The target is a phage tail assembly protein from Muribaculaceae.

Target sequence: MKQAKKNAPMLTISIGGKDLPCRVTMGAMVRFKRSAGYDISQLDSSNLEDLLVFIWCCVLSACNADGVEFDMDFETFADKLNADDVARFFQSMDSPGSDEKKTTPRST

Starting minibinder: PSERIREMELGLPVSSFLYALTKEFLEQFAGEESEDVRQMKKFRKSLEKKIKKLMKIIKKAANN

Predicted starting complex, target first:
Amino acid sequence: MKQAKKNAPMLTISIGGKDLPCRVTMGAMVRFKRSAGYDISQLDSSNLEDLLVFIWCCVLSACNADGVEFDMDFETFADKLNADDVARFFQSMDSPGSDEKKTTPRST
Amino acid sequence: PSERIREMELGLPVSSFLYALTKEFLEQFAGEESEDVRQMKKFRKSLEKKIKKLMKIIKKAANN
């Protein structure tokens, strides 16, 4: 195992009023290949539907790893994903929480 | 059913979200030369190109 300084995911996503972990993992990449039928390296950023499929896979994998229940299929996930919620995630990330880079001296 | 998610309203936020998400993956596995890392780097280049293109469109619209 690597060091124990493992953290919660930097990003969570709110779906249906629940805050769910969301991380890219090898399990997410495997799930994507099984769902979409091709490797993530071939995912074109113009393909919004498959971009959302990958996010769904990241949530599935992170929830499985963390023991969080999440059994939503993709259509339900996509229906509950609010455009405003995605836009709010973008705003909170356009200064990636470390505009001073990694200097976080008050890490509580 | 979820065709509104396909509209370009989400293109920039979704691409930016995935760009940040995949950055965490690459930082966690920095120094590894696995196929998964190579696939992720290629995907991120596609995201970067899309983000730059969309940002230009938004800036032009804001300057109208």

Every structure and binding outcome here is a computed prediction, with no measurement behind it.

## Step 1

Binder Gly11, in helix 1, has no steady contact; in helix 2, Asp36 meets target Met29 and Ser46 hydrogen-bonds to target Ser45. Might G11H+D36P+S46N weaken predicted binding?

Prediction: No, it strengthens it, and this becomes the parent sequence. His11 reaches target Ser46 and Leu48, Pro36 adds target Met26, and Asn46 keeps only a backbone hydrogen bond. Covering more nonpolar surface may explain the gain.

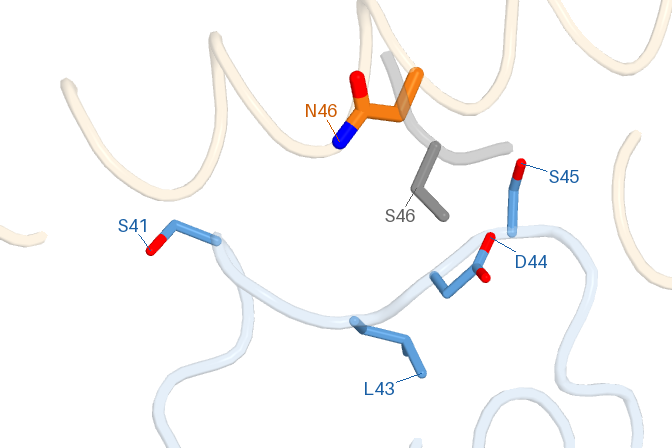
S46N near target Asp44 and Ser45, with the old side chain gray, the new orange and target residues blue. The close-ups each come from a single predicted structure, whose polar contacts are dashed; some don't hold up in repeat predictions, and the text doesn't count them.

## Step 2

Binder Val14 sits against target Leu48, Leu51 and Leu52, Leu21 against Leu11 and Cys22, Phe25 against Val24 to Met26, and Phe43 against Ile40, Leu43, Leu51 and Phe54. Is V14L+L21F+F25Y+F43M expected to hold more firmly?

Prediction: No, far less firmly. No reliable bound arrangement emerges, suggesting that shape matters here as well as hydrophobicity.

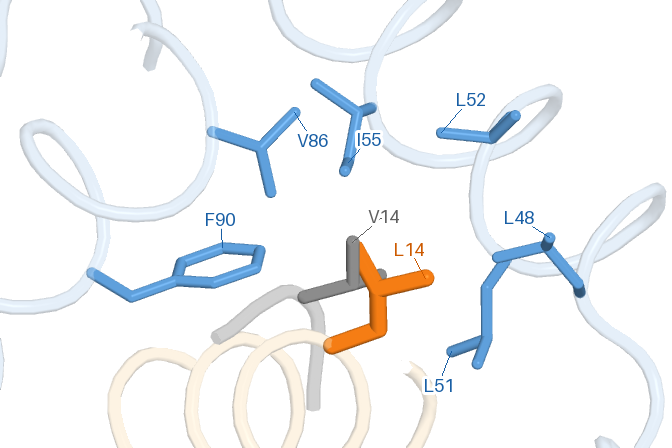
V14L near target Leu48, Leu51 and Leu52.

## Step 3

Binder Phe17, in helix 1, spans target Leu11, Cys22, Ile55, Phe90 and Met93, while Val14 and Phe43 share Leu51. Would V14P+F17A+F43M hurt the modelled grip?

Prediction: Yes, severely, leaving the binder's placement uncertain. Proline may distort the helix, and alanine probably leaves a cavity.

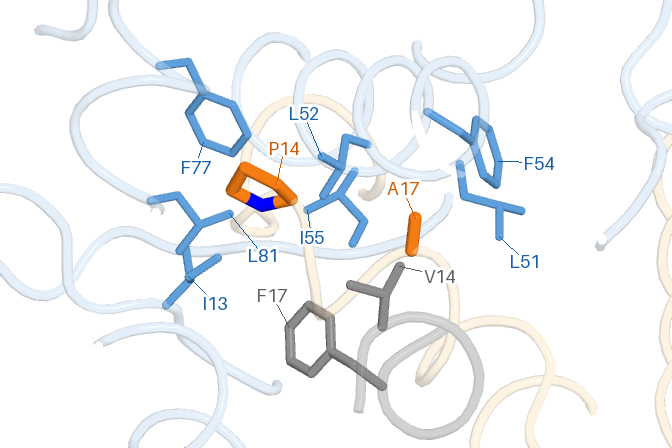
F17A and V14P laid onto the earlier pose, near target Leu51 and Ile55.

## Step 4

Binder Ser15 grazes target Leu51, Glu24 grazes Pro9 and Leu11, and the loop's Glu33 has no partner. After S15V+E24Q+E33D, how well should it bind?

Prediction: About as well as before, so the parent stays. Gln24 hydrogen-bonds to target Pro9's backbone, perhaps too peripherally to matter.

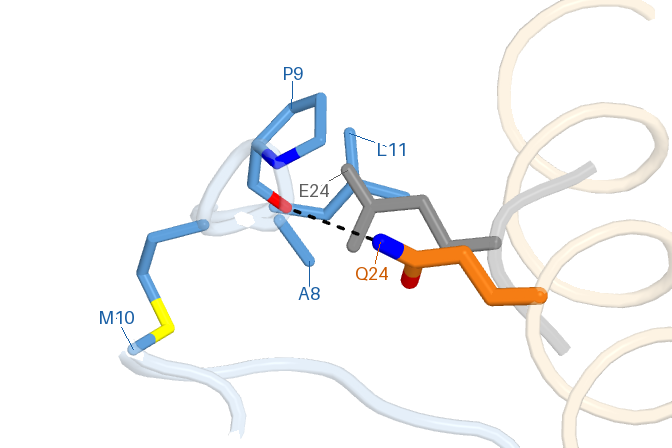
E24Q near target Pro9 and Leu11.

## Step 5

Binder Glu24 skims target Pro9, Phe25 and Pro36 share Met26, and Phe43 fills the patch around Phe54. Is E24Q+F25H+P36A+F43W predicted to be the better binder?

Prediction: No, far worse, with no dependable complex. Histidine may be too polar for its site, or tryptophan too bulky.

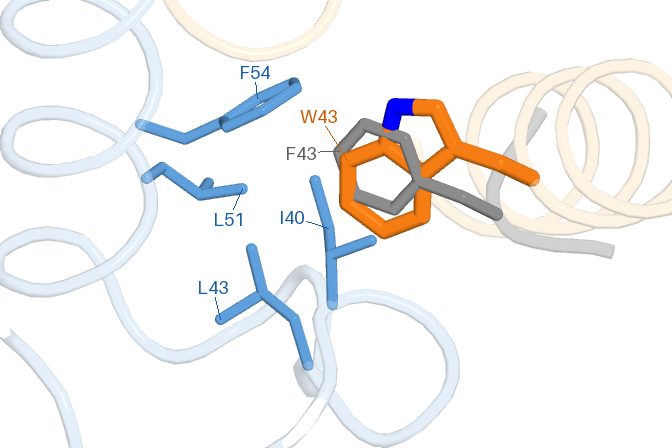
F43W near target Ile40, Leu43, Leu51 and Phe54.

## Step 6

In binder helix 1, Ala20 and Lys23 brush target Asp94 and Leu21 meets Cys22; in helix 2, Gln39 touches Met29, Asp39 and Ser41. What does A20H+L21Y+K23R+Q39N do to computed affinity?

Prediction: It lowers it, although His20 and Asn39 hydrogen-bond to target Asp94 and Asp39, respectively. Binder Phe17 loses target Leu11, possibly crowded by Tyr21.

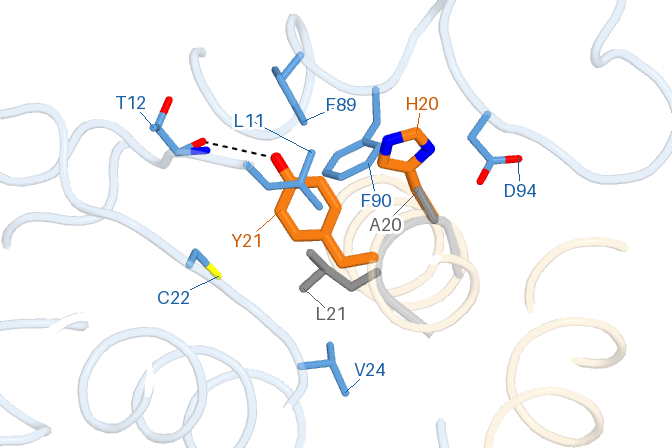
L21Y and A20H near target Leu11, Cys22 and Asp94.

## Step 7

Binder Pro13, in helix 1, rests on target Val86 and Phe90. Ser15 and Lys23 graze target Leu51 and Asp94, and Arg44 is free. Might P13K+S15V+K23M+R44A make a weaker predicted binder?

Prediction: A stronger one, in fact, and the new parent sequence. Lys13 adds target Ala87, and binder Gln39 and Met40 reach Ile40. Replacing proline may steady the helix, though no edit is isolated.

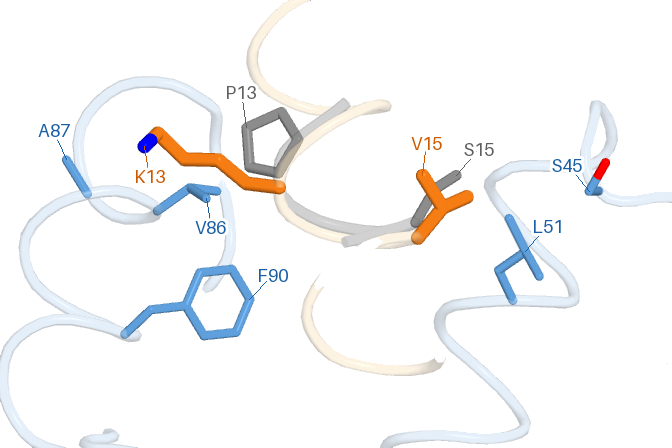
P13K and S15V near target Leu51, Val86 and Phe90.

## Step 8

Binder Phe17 reaches from target Cys22 to Met93, Pro36 covers Met26 and Met29, and Phe43 lies against Leu51 and Phe54. Should F17L+P36G+F43Q bind more firmly than the parent sequence?

Prediction: No, less firmly. Leu17 touches only target Ile55 and Phe89, and Gly36 hardly reaches the methionines. Gln43 hydrogen-bonds to the backbone of target Ile40 and Leu43, probably a poor trade for a buried ring.

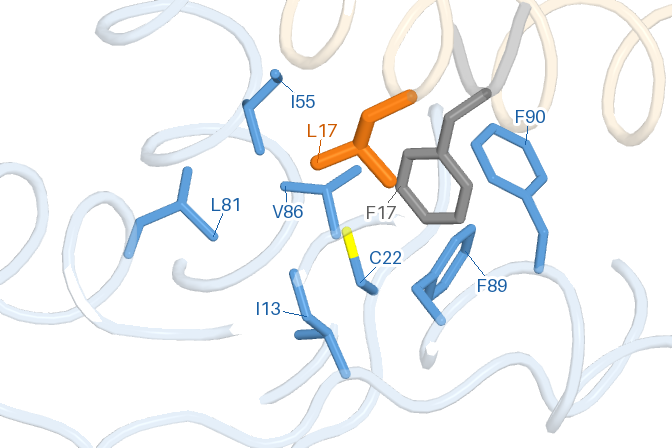
F17L near target Ile55, Phe89 and Phe90.

## Step 9

Binder Phe29, late in helix 1, skims target Met26. In helix 2, Pro36 covers that methionine, and Gln39 and Lys42 share target Ser41. Would F29V+P36I+Q39Y+K42E hurt the computed grip?

Prediction: No, binding should hold steady; the parent stays. Ile36 keeps target Met26 and Met29, Tyr39 keeps only Ser41, and Val29 and Glu42 lose contact. This edge seems forgiving.

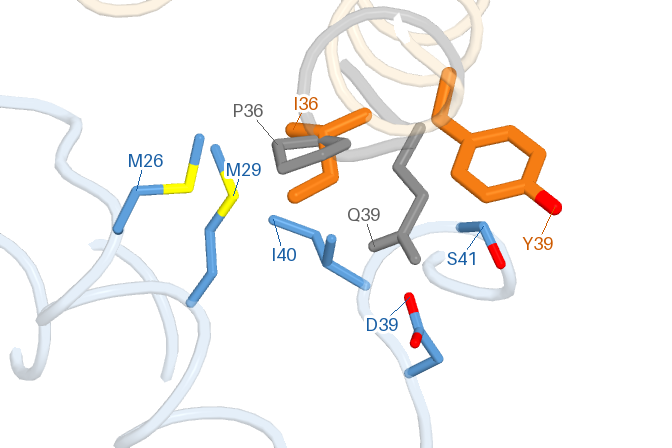
Q39Y and P36I near target Met26, Met29 and Ser41.

## Step 10

In binder helix 1, Arg6 has no partner, Leu21 meets target Leu11 and Cys22, and Phe29 grazes Met26. After R6H+L21Y+F29W, how well should it bind?

Prediction: Probably less well. Tyr21 hydrogen-bonds to target Leu11's backbone and Trp29 settles on Met26, but binder Met40 loses Ile40 and Phe54. Larger rings may shift helix 2.

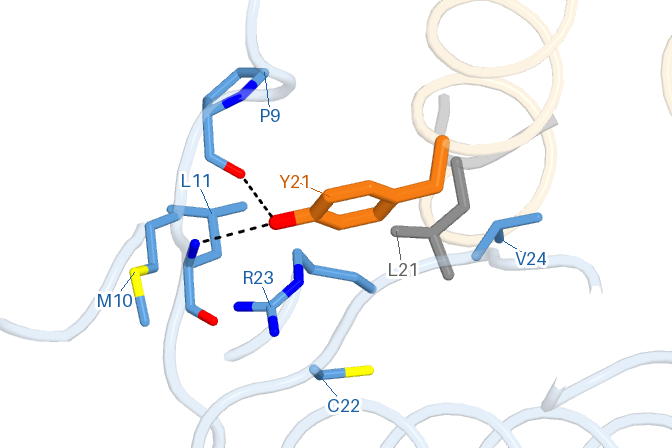
L21Y near target Leu11, Cys22 and Val24.

## Step 11

Binder Phe17 lies among target Cys22, Ile55 and Phe90, Glu24 brushes Pro9, and Gln28 and Ala62 are free. Is F17L+E24Q+Q28A+A62K the better predicted binder?

Prediction: No, comparable, and the parent stays. Leu17 again touches just target Ile55 and Phe89. Leucine appears adequate, which points to the edits at binder positions 36 and 43 for the loss in step 8.

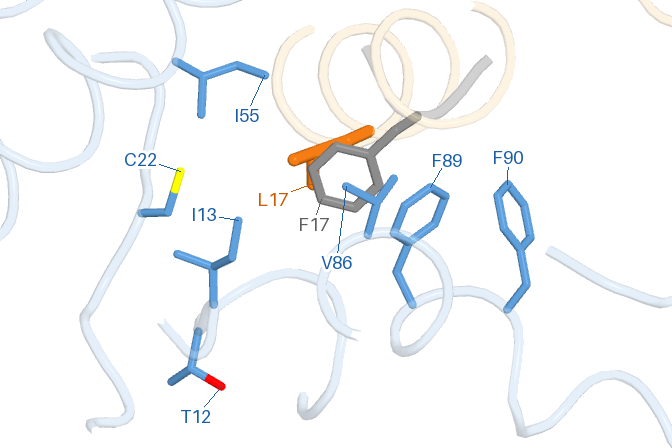
F17L near target Cys22, Ile55 and Phe89.

## Step 12

Binder Glu3, early in helix 1, makes no steady target contact. What does E3R do to predicted affinity?

Prediction: It raises it, giving a new parent sequence. Arg3 has no steady partner either, so contacts do not explain the gain.

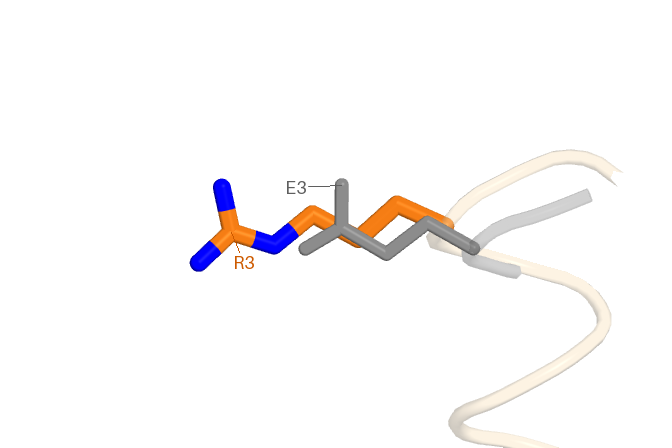
E3R, with no target residue close enough to draw.

## Step 13

Binder Val14 and Leu18 cover the target's helical surface from Leu48 to Ile55, Leu21 meets Cys22, and Asn46 grazes Ser45. Might V14N+L18I+L21Y+N46H weaken modelled binding?

Prediction: Yes, greatly. Asn14 retains only target Leu48, and Ile18 loses Phe54. His46 hydrogen-bonds to target Ser45, apparently too little to offset the thinner hydrophobic core.

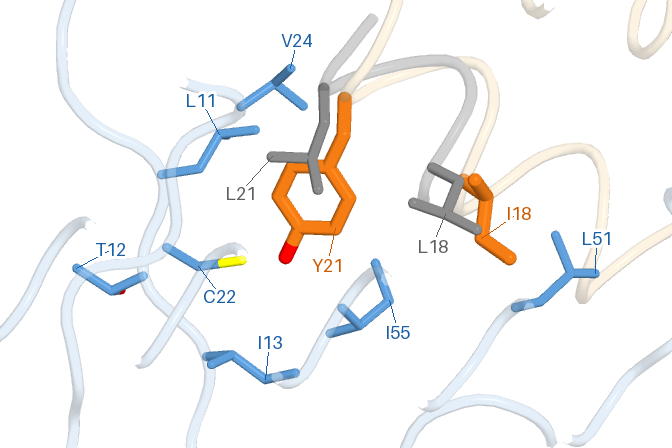
L21Y and L18I near target Leu11, Leu51 and Ile55.

## Step 14

Binder Phe17, Leu21 and Phe25 line target Ile55, Cys22 and Val24, while Lys50 in helix 2 hydrogen-bonds to target Ser46. Is F17D+L21K+F25Q+K50H expected to hold more firmly?

Prediction: No, far less firmly. Asp17 only skims the target, and Gln25 loses Met26. Lys21 and His50 hydrogen-bond to target Met10 and Ser45, but burying charges on this nonpolar face is probably costly.

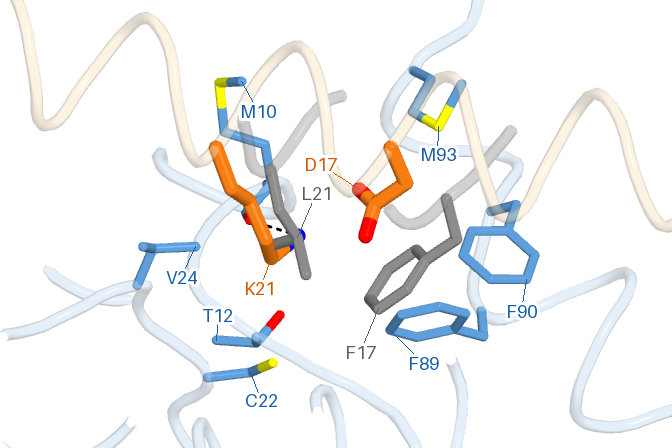
L21K and F17D near target Met10, Cys22 and Phe89.

## Step 15

Binder Ser16 grazes target Met93, Phe17 nestles between Cys22 and Phe90, and Asn46 brushes Ser45. Would S16T+F17Y+N46Y hurt the predicted grip?

Prediction: Yes, badly. Tyr17 hydrogen-bonds to target Thr12's backbone but loses Met93, while Tyr46 bonds to Asp44 and Ser45. Contacts offer little explanation, though a buried hydroxyl may be unfavorable.

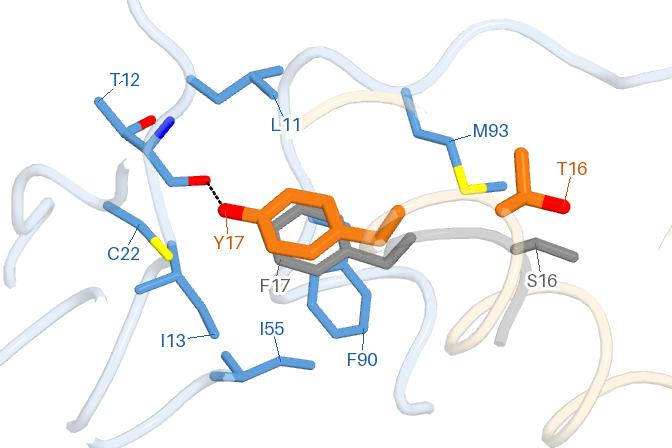
F17Y and S16T near target Thr12, Phe90 and Met93.

## Step 16

Binder Thr22 grazes target Val24, Phe25 covers Val24 and Met26, and Phe43 occupies the Leu51 and Phe54 patch. After T22Q+F25Y+F43P, how well should it bind?

Prediction: Probably far less well. Tyr25 trades target Met26 for Met29, and Pro43 touches only Ser41, likely vacating the patch and bending helix 2.

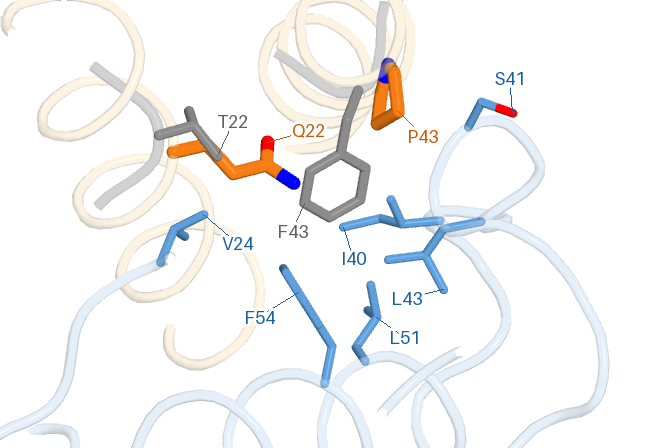
F43P and T22Q near target Val24, Leu51 and Phe54.

## What the predictions favor

The best design comes from step 12 and carries E3R+G11H+P13K+S15V+K23M+D36P+R44A+S46N. It is predicted to bind far better than the start, with a confidently modelled interface.

Final sequence: PSRRIREMELHLKVVSFLYALTMEFLEQFAGEESEPVRQMKKFAKNLEKKIKKLMKIIKKAANN

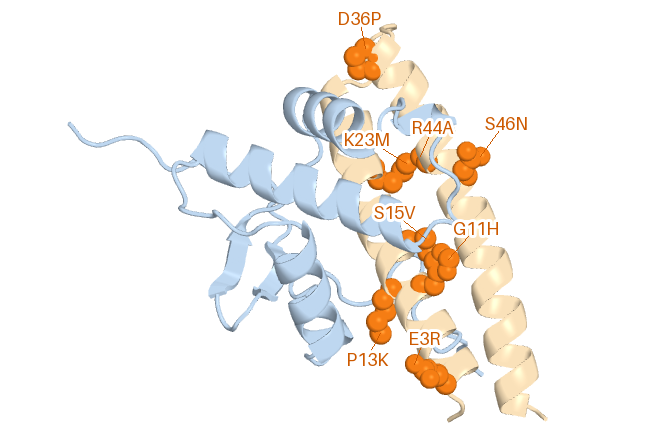
The final complex, target pale blue and binder pale orange, with side chains that differ from the start as orange spheres.

The predictions favor a closely fitted hydrophobic face. Binder Val14 and Leu18 supply aliphatic contacts from target Leu48 to Ile55, and Leu21 covers Leu11 and Cys22. Binder position 17 suits phenylalanine, with leucine tolerated. Phe25 fits against target Val24 and Met26, and Phe43 against Ile40, Leu43, Leu51 and Phe54. Every variant altering binder position 14, 21, 25 or 43 is predicted to bind worse, although always with other edits present.

Around this core, the models favor nonpolar residues at binder positions 36 and 40 near target Met29, with His11 and Lys50 hydrogen-bonding to the target's Ser45 and Ser46 loop. They disfavor polar groups, larger rings or proline in the core, and extra hydrogen bonds do not appear to repay lost hydrophobic fit.